Side-chain changes in a minibinder against an invasion associated locus B family protein

The starting design was a helical minibinder of 85 residues, modelled against an invasion associated locus B family protein from Alphaproteobacteria.

Target sequence: MRALAIAGALAVTGATGAGAEGTERLGQDNDWAAYAAENDGGKTCYTLSTPKDMAPKNVNRDPVYFFVTFRPKDKIRNQVSVIIGYPFKEGSTASVEIGASKFTLFTDDNKAWIDDVAEQDKLVAAMKAGATMTVSGTSHRGTNTSDKYSLSGISASLGRIAKACP

Starting binder sequence: DAFVREQALALLELIAQGGSPADILRVARQEFTPGELVDILEEAERQAKERGVSRSLRRRVRAVRKEFNRQQGRESLREIFDLAQ

Predicted structure:
């Protein structure tokens, strides 16, 4: 029986199995590349891009990515996330600006994402309507970074992942 | 869906008893998948509004949903980063 119990203990039956795993490249649309992957959690489709311009130039940074992800099994769509390429300053936030629109992402270690579905949908809508996007953050050493992305191809790329992960 | 509605009402009662959003979700995840929890949490917020529960309980329900979305984002990003390696 799968029910939320206030006082009862329920057995959870976990199925452990090796599934076929692999990442398929769905296509490139200008500055956005779309992929589909299968793993233990089911099918995941994502599109990603890297910055066209990064400021400042004189800092150590790991690779930087911006993702939009669909995972139908978990009912995730339009999930925005960032790998910023450094550990964020503890307690800081990241921001995304597209034209006049500004969005706040919370941070953990080298990652940032948004925890409000409505805000996430607004951000993706702004991405589809905009030309460029700026992601800003603060490193654990206090360095403020500003990364500029092209939004060219994002609408087509989102179409690919929506089709592959309906 | 009667099942989702029943579980949403049970979840509302659990939330009303207190505890942190993370603790409430830890209990709920013992019984339900993330996809199921999306439906149950959405229904719990709908039921809270329909029944006119206190502002305090409404805020707690929203706090639990926000924590759920935070947890899901963290897990999803971890998986994508692993896949991209």
């Amino acid at each position: 029986m799968r029910a939320l119990a206030i006082a009862g203990a329920l057995a959870v039956t976990g199925a452990t199995g090796a599934g076929a795993e692999g990442t398929e490249r769905l296509g490139q649309d200008n500055d956005w590349a779309a992929y589909a992957a299968e793993n233990d959690g089911g099918k995941t489709c994502y599109t990603l891009s890297t910055p066209k311009d990064m400021a400042p130039k004189n800092v150590n940074r790991d690779p930087v990515y911006f993702f939009v992800t669909f995972r139908p099994k978990d009912k995730i769509r339009n999930q925005v996330s960032v790998i910023i390429g450094y550990p964020f300053k503890e307690g800081s936030t990241a921001s995304v600006e597209i034209g006049a629109s500004k969005f706040t992402l919370f941070t953990d270690d080298n990652k940032a994402w948004i925890d409000d579905v409505a805000e996430q949908d607004k951000l993706v809508a702004a991405m589809k309507a905009g030309a460029t996007m700026t992601v800003s953050g603060t490193s654990h050493r206090g360095t403020n970074t500003s990364d500029k992305y092209s939004l060219s191809g994002i609408s087509a790329s989102l179409g690919r992942i929506a089709k592959a992960c309906p | 869906d009667a099942f989702v509605r029943e579980q949403a009402l049970a979840l509302l009662e659990l939330i009303a008893q207190g505890g942190s959003p993370a603790d409430i979700l830890r209990v709920a995840r013992q019984e339900f998948t993330p996809g199921e929890l999306v439906d149950i949490l959405e229904e719990a917020e709908r039921q809270a509004k329909e029944r006119g529960v206190s502002r305090s309980l409404r805020r707690r329900v929203r706090a639990v949903r926000k924590e759920f979305n935070r947890q899901q984002g963290r897990e999803s990003l971890r998986e994508i980063f692993d896949l991209a390696q």

The binder's fourth helix lay across the target's strands, with Leu77, Ile80 and Phe81 on a largely hydrophobic surface and Arg70, Arg74 and Glu79 forming salt bridges. Its third helix met the target's Asp74 and Lys75, while several earlier residues touched the target's N-terminus. All structures and binding effects described here were computed, not observed experimentally. Each design altered the binder and was compared with the baseline, the best design up to that point.

1. Ser76Thr and Glu79Asp together had a positive predicted effect. Thr76 kept the hydrogen bond to target Gln79 and added packing against that residue and Thr69, plausibly through its extra methyl group. The shorter Asp79 preserved the salt bridge to target Arg71. Nearby, binder Leu77 gained packing on target Trp113, whose hydrogen bond to the binder's backbone moved from Arg70 to Gly73. Both changes entered the baseline, their separate contributions unknown.

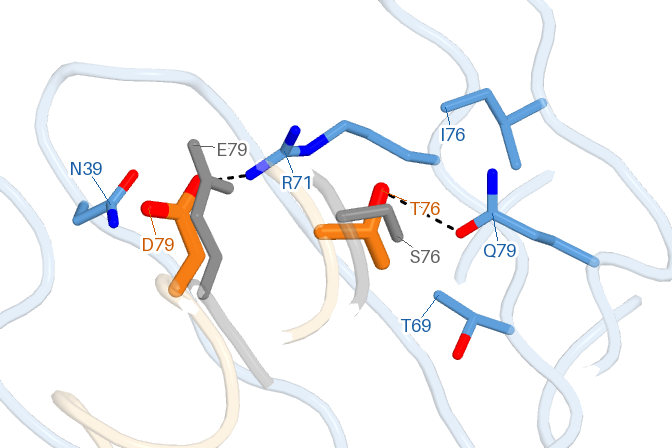
Ser76Thr and Glu79Asp near target Thr69, Arg71 and Gln79, with old side chains gray, new ones orange and target residues blue. Each close-up shows one of several predicted models, with close polar atoms joined by dashes; only those that persist from model to model count as bonds in the text.

2. Glu36Val with Arg70Tyr was computed to be strongly unfavorable. In the third helix, Glu36 had only grazed target Arg2, and valine made no lasting contact. Tyr70 packed on target Phe106 and Trp113 but gave up arginine's salt bridge to Asp115. The binder shifted, and either change could have been responsible.

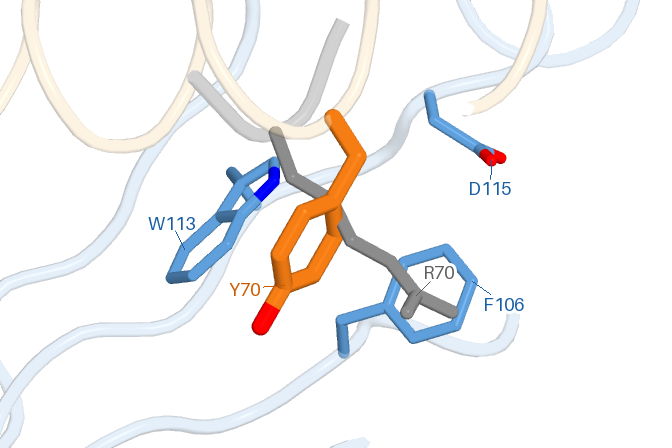
Arg70Tyr beside target Phe106, Trp113 and Asp115.

3. For Thr33Tyr with Arg70Glu, the predicted effect was strongly negative. The binder could not be placed reliably, so no new contacts could be read. Thr33, in a loop, had made no stable contact. Glutamate at 70 would face target Asp115 with a like charge, a plausible but unproven cause.

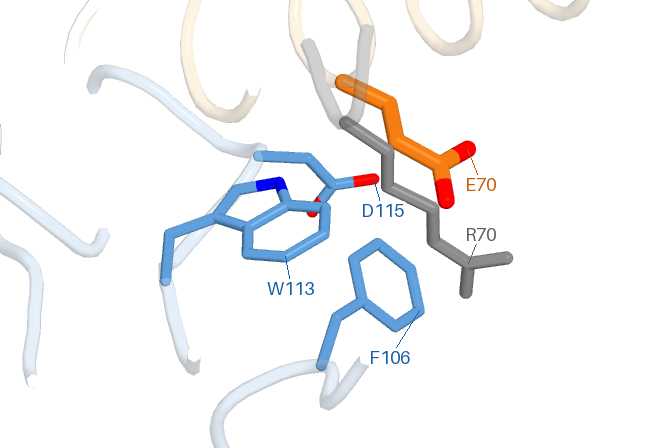
Arg70Glu with target Phe106, Trp113 and Asp115.

4. Arg70Leu alone was computed to be about neutral. Leucine lost the salt bridge to target Asp115 but kept contact with Phe106 and added packing on Asp108 and Trp113. This broader packing may have offset the lost charge pairing. The baseline retained arginine.

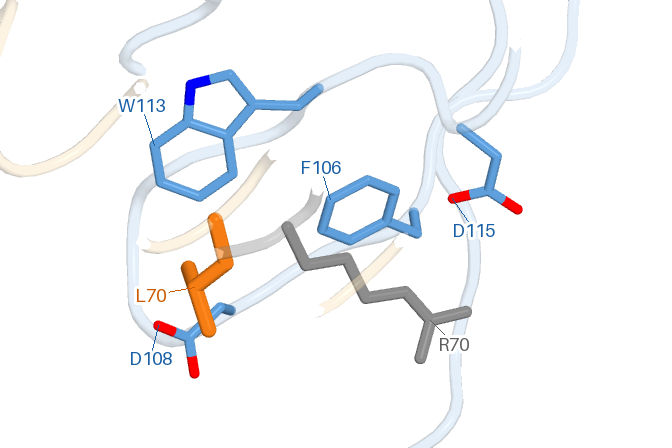
Arg70Leu among target Phe106, Asp108, Trp113 and Asp115.

5. The predicted effect of Arg70Gln was negative. Glutamine still packed on target Phe106 and Asp115, but offered the aspartate a neutral hydrogen bond in place of a salt bridge. Binder Leu77 also lost contact with target Trp113. The amide apparently replaced neither arginine's charge nor leucine's packing.

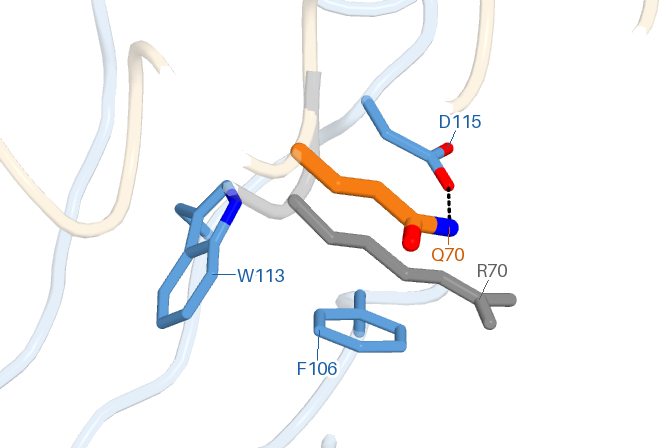
Arg70Gln next to target Phe106, Trp113 and Asp115.

6. Leu77Asp combined with Ile80Leu was computed to be unfavorable. Leu77 had nestled among target Phe67, Ser81, Ile83, Lys111 and Trp113, whereas aspartate only hydrogen-bonded to Ser81 and touched Lys111. Leu80 kept target Tyr46 but traded Phe67 for Thr44 and Thr69. Placing a carboxylate on this largely nonpolar surface seemed the likelier cost, although it was not tested alone.

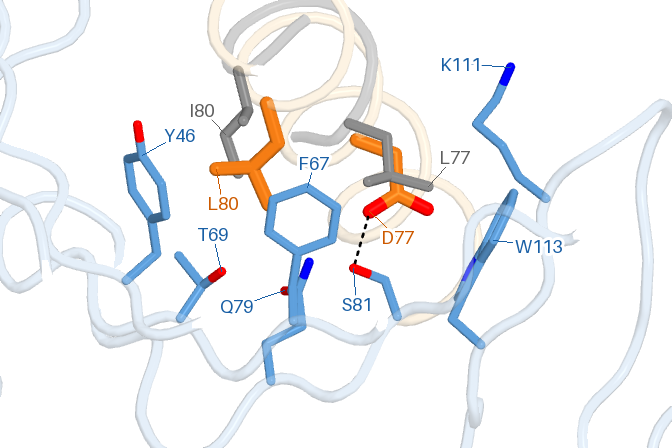
Leu77Asp and Ile80Leu facing target Tyr46, Phe67, Ser81, Lys111 and Trp113.

7. Glu36Leu and Lys66Glu produced a large negative predicted effect. Leu36 lost the faint contact with target Arg2. In the fourth helix, Lys66 had rested against target Asp115, which glutamate scarcely reached, and the binder moved. Repulsion between the carboxylates may have added to any cost at position 36.

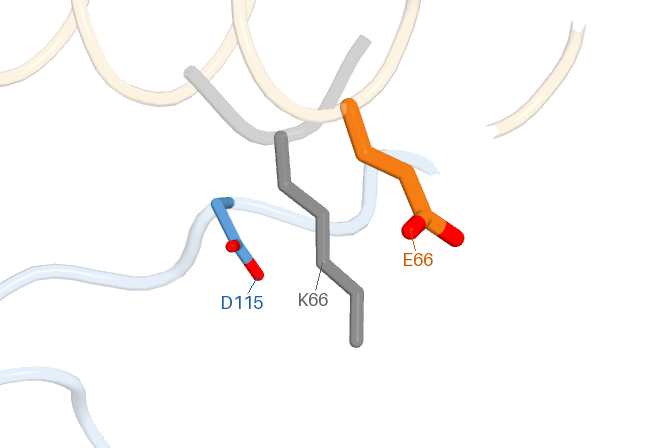
Lys66Glu and target Asp115.

8. On its own, Glu36Thr was computed to be unfavorable. Threonine made no persistent target contact, and the binder changed position. Glutamate's marginal contact with target Arg2 hardly explained this, though its charge may have helped orient the binder.

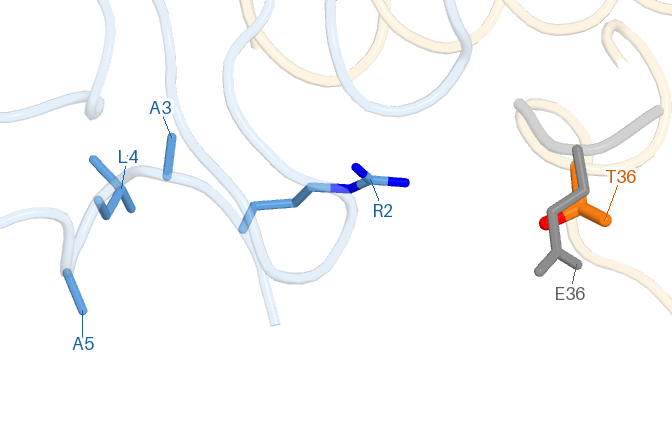
Glu36Thr with target Arg2, Ala3, Leu4 and Ala5.

9. Glu36Pro had a negative predicted effect. Proline likewise missed the target, and the binder shifted. Its Pro34 left target Asp74 and its Asp39 stopped packing on Lys75, although its Glu42 formed a salt bridge with that lysine. Proline may have disturbed the third helix, but threonine's result suggested that losing glutamate mattered in itself.

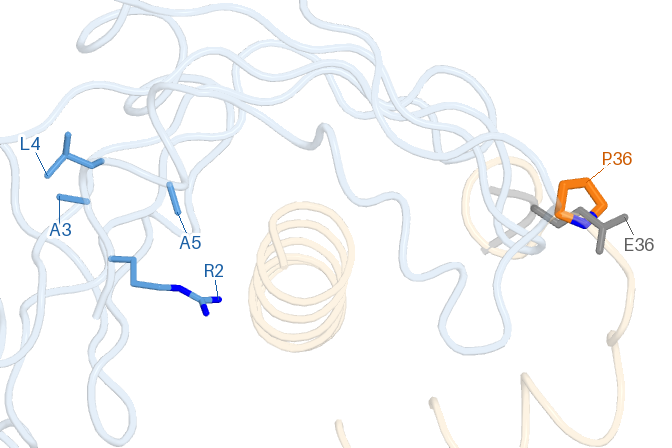
Glu36Pro with target residues Arg2 through Ala5.

10. Ile80Asn with Leu83Thr made essentially no predicted difference. Asn80 kept isoleucine's packing on target Tyr46 and Phe67 and added a hydrogen bond to Thr69. At the end of the helix, Thr83 exchanged packing on target Ala37 and Asn39 for a hydrogen bond to Tyr46. Polar groups seemed tolerable here when they found hydroxyl partners. Neither change was kept.

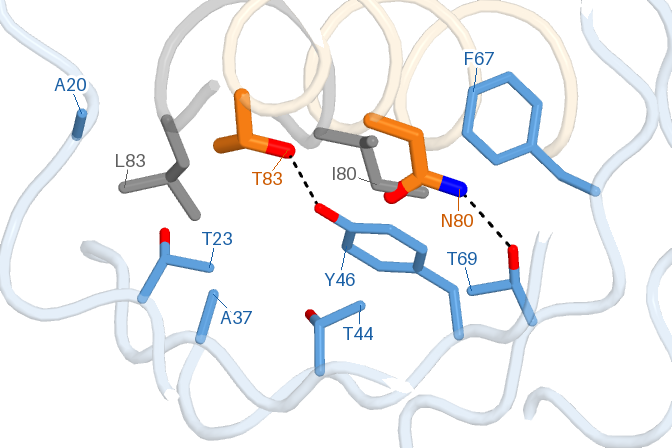
Ile80Asn and Leu83Thr near target Ala37, Tyr46, Phe67 and Thr69.

11. Phe3Met paired with Arg70Tyr was computed to be unfavorable. In the first helix, methionine lost phenylalanine's glancing contact with target Arg2. Tyr70 packed on target Phe106, Asp108 and Trp113 and hydrogen-bonded to Asp108, but left Asp115, and the binder shifted. Leucine-like contacts were thus no guarantee of a neutral result, though Phe3Met may have contributed.

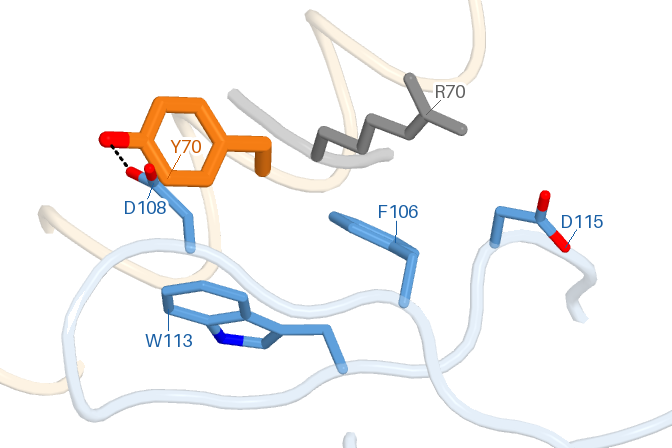
Arg70Tyr among target Phe106, Asp108, Trp113 and Asp115.

12. For Arg65Lys, the predicted effect was positive. Neither side chain made a sustained target contact from this fourth-helix position, and the charge was conserved, so the contacts did not explain the gain. Lys65 joined the baseline.

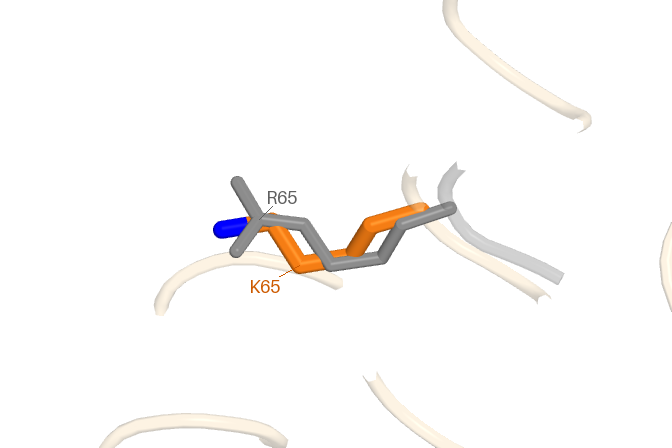
Arg65Lys, with no target residue close enough to be drawn.

13. Arg70Ile was computed to be unfavorable. Isoleucine packed only on target Phe106, and both it and binder Asn69 lost packing on Asp115. Binder Phe81 gained contact with target Tyr65 and Phe67, evidently without compensating. Branching close to the backbone may have kept isoleucine from reaching Asp108 and Trp113 as leucine had.

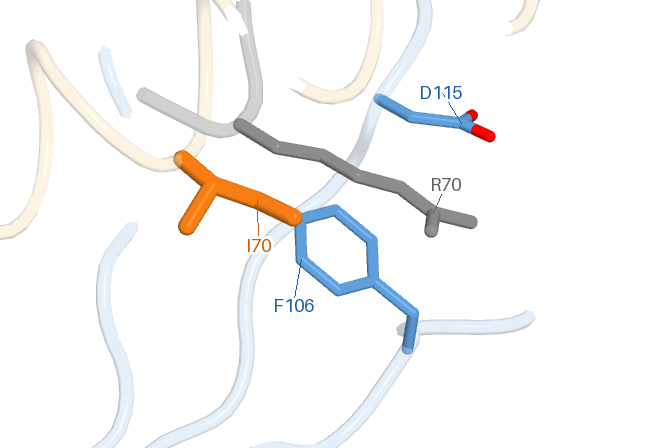
Arg70Ile beside target Phe106 and Asp115.

14. Together, Glu6Arg and Val38Thr had a negative predicted effect. Position 6, in the first helix, stayed clear of the target. Thr38 kept valine's packing on target Lys75 and added a hydrogen bond to the Asp74 backbone, while binder Asp39 lost its packing on Lys75. The cost could have arisen there or from the charge reversal at 6.

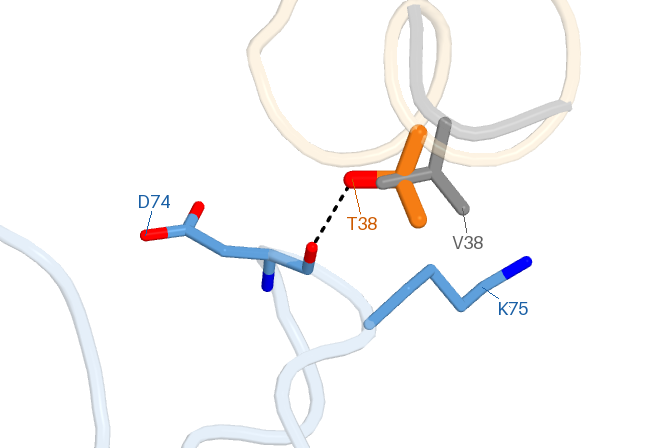
Val38Thr against target Asp74 and Lys75.

15. Lys66Glu with Leu83Tyr was computed to be highly unfavorable. Tyr83 kept contact with target Ala37, reached Tyr46 and hydrogen-bonded to Asn39. Glu66 again drew back from target Asp115, the binder moved, and its Leu77 lost target Trp113. The resemblance to design 7 implicated Glu66 without clearing the bulkier tyrosine.

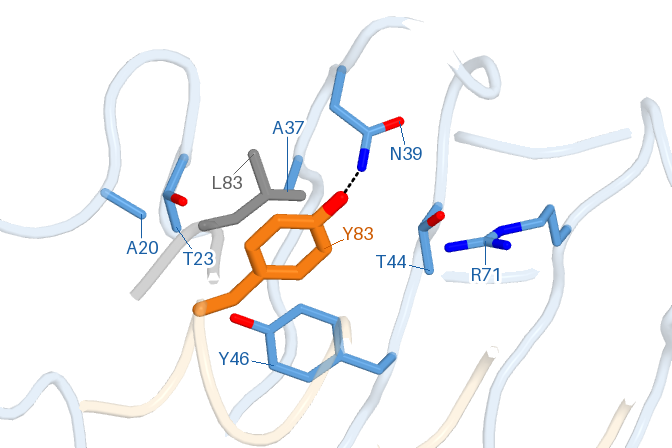
Leu83Tyr near target Ala37, Asn39, Tyr46 and Arg71.

16. Glu13Asp with Asp79Leu was computed to be favorable. Position 13, in the first helix, had no lasting target contact before or after. Leu79 replaced the salt bridge to target Arg71 with packing, presumably along the arginine's hydrocarbon stem. Binder Gln72 now hydrogen-bonded to Arg71 and packed on target Ile76, perhaps supplying the polar partner that aspartate had provided. Both changes entered the baseline, and neither could be credited alone.

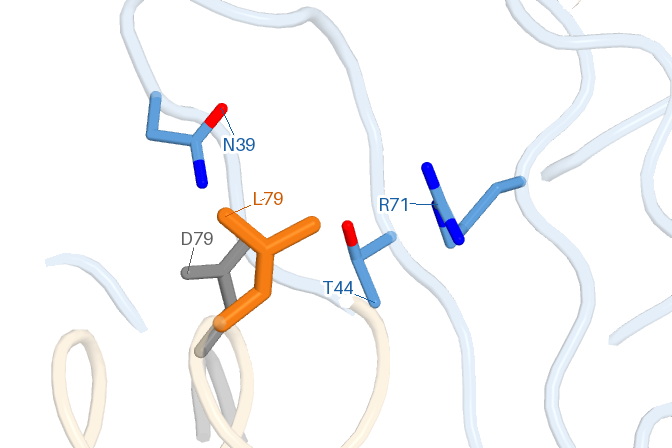
Asp79Leu near target Asn39, Thr44 and Arg71.

17. Arg70Ile, applied to the updated baseline, had a negative predicted effect. Isoleucine packed on target Phe106 and Asp115, but the salt bridge was gone and the binder shifted. As in design 13, it gained none of leucine's wider packing, which may explain the loss.

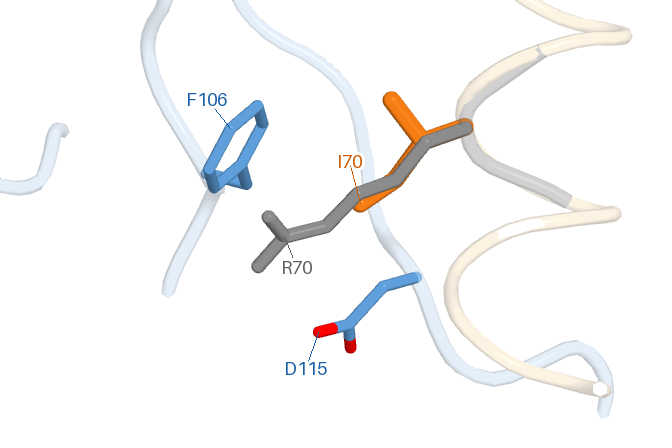
Arg70Ile with target Phe106 and Asp115, the old binder laid onto the new pose.

The best design overall was design 16, which differed from the start by Glu13Asp, Arg65Lys, Ser76Thr and Glu79Leu. Its predicted binding was far better than the starting design's, and its interface was modelled with confidence.

Final binder sequence: DAFVREQALALLDLIAQGGSPADILRVARQEFTPGELVDILEEAERQAKERGVSRSLRRRVRAVKKEFNRQQGRETLRLIFDLAQ

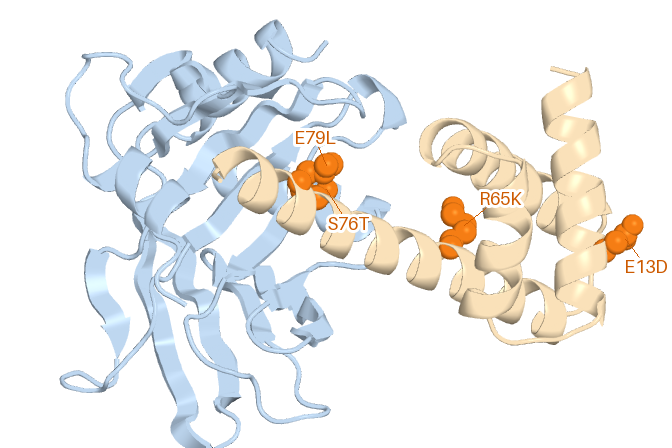
The final complex, with the target pale blue, the binder pale orange and side chains that differ from the start as orange spheres.

The predictions favored an interface carried by the binder's fourth helix, with hydrophobic Leu77 against target Phe67, Ile83 and Trp113, flanked by Ile80 and Phe81. Binder Lys66, Arg70 and Arg74 supplied positive charge toward target Asp115 and Asp108, and only leucine matched arginine at 70. Around target Arg71 and Gln79, the preferred combination was a small hydroxyl-bearing Thr76, a nonpolar Leu79 and a hydrogen-bonding Gln72. Positions 80 and 83 jointly tolerated polar residues with hydrogen-bond partners. In the third helix, Pro34, Val38 and Asp39 held target Asp74 and Lys75.

The predictions argued against replacing binder Glu36, despite its slight contact, and against glutamine or isoleucine at 70. Designs with an acidic residue at 66, 70 or 77, or tyrosine at 70, were also disfavored, although each of those changes was tested only alongside another.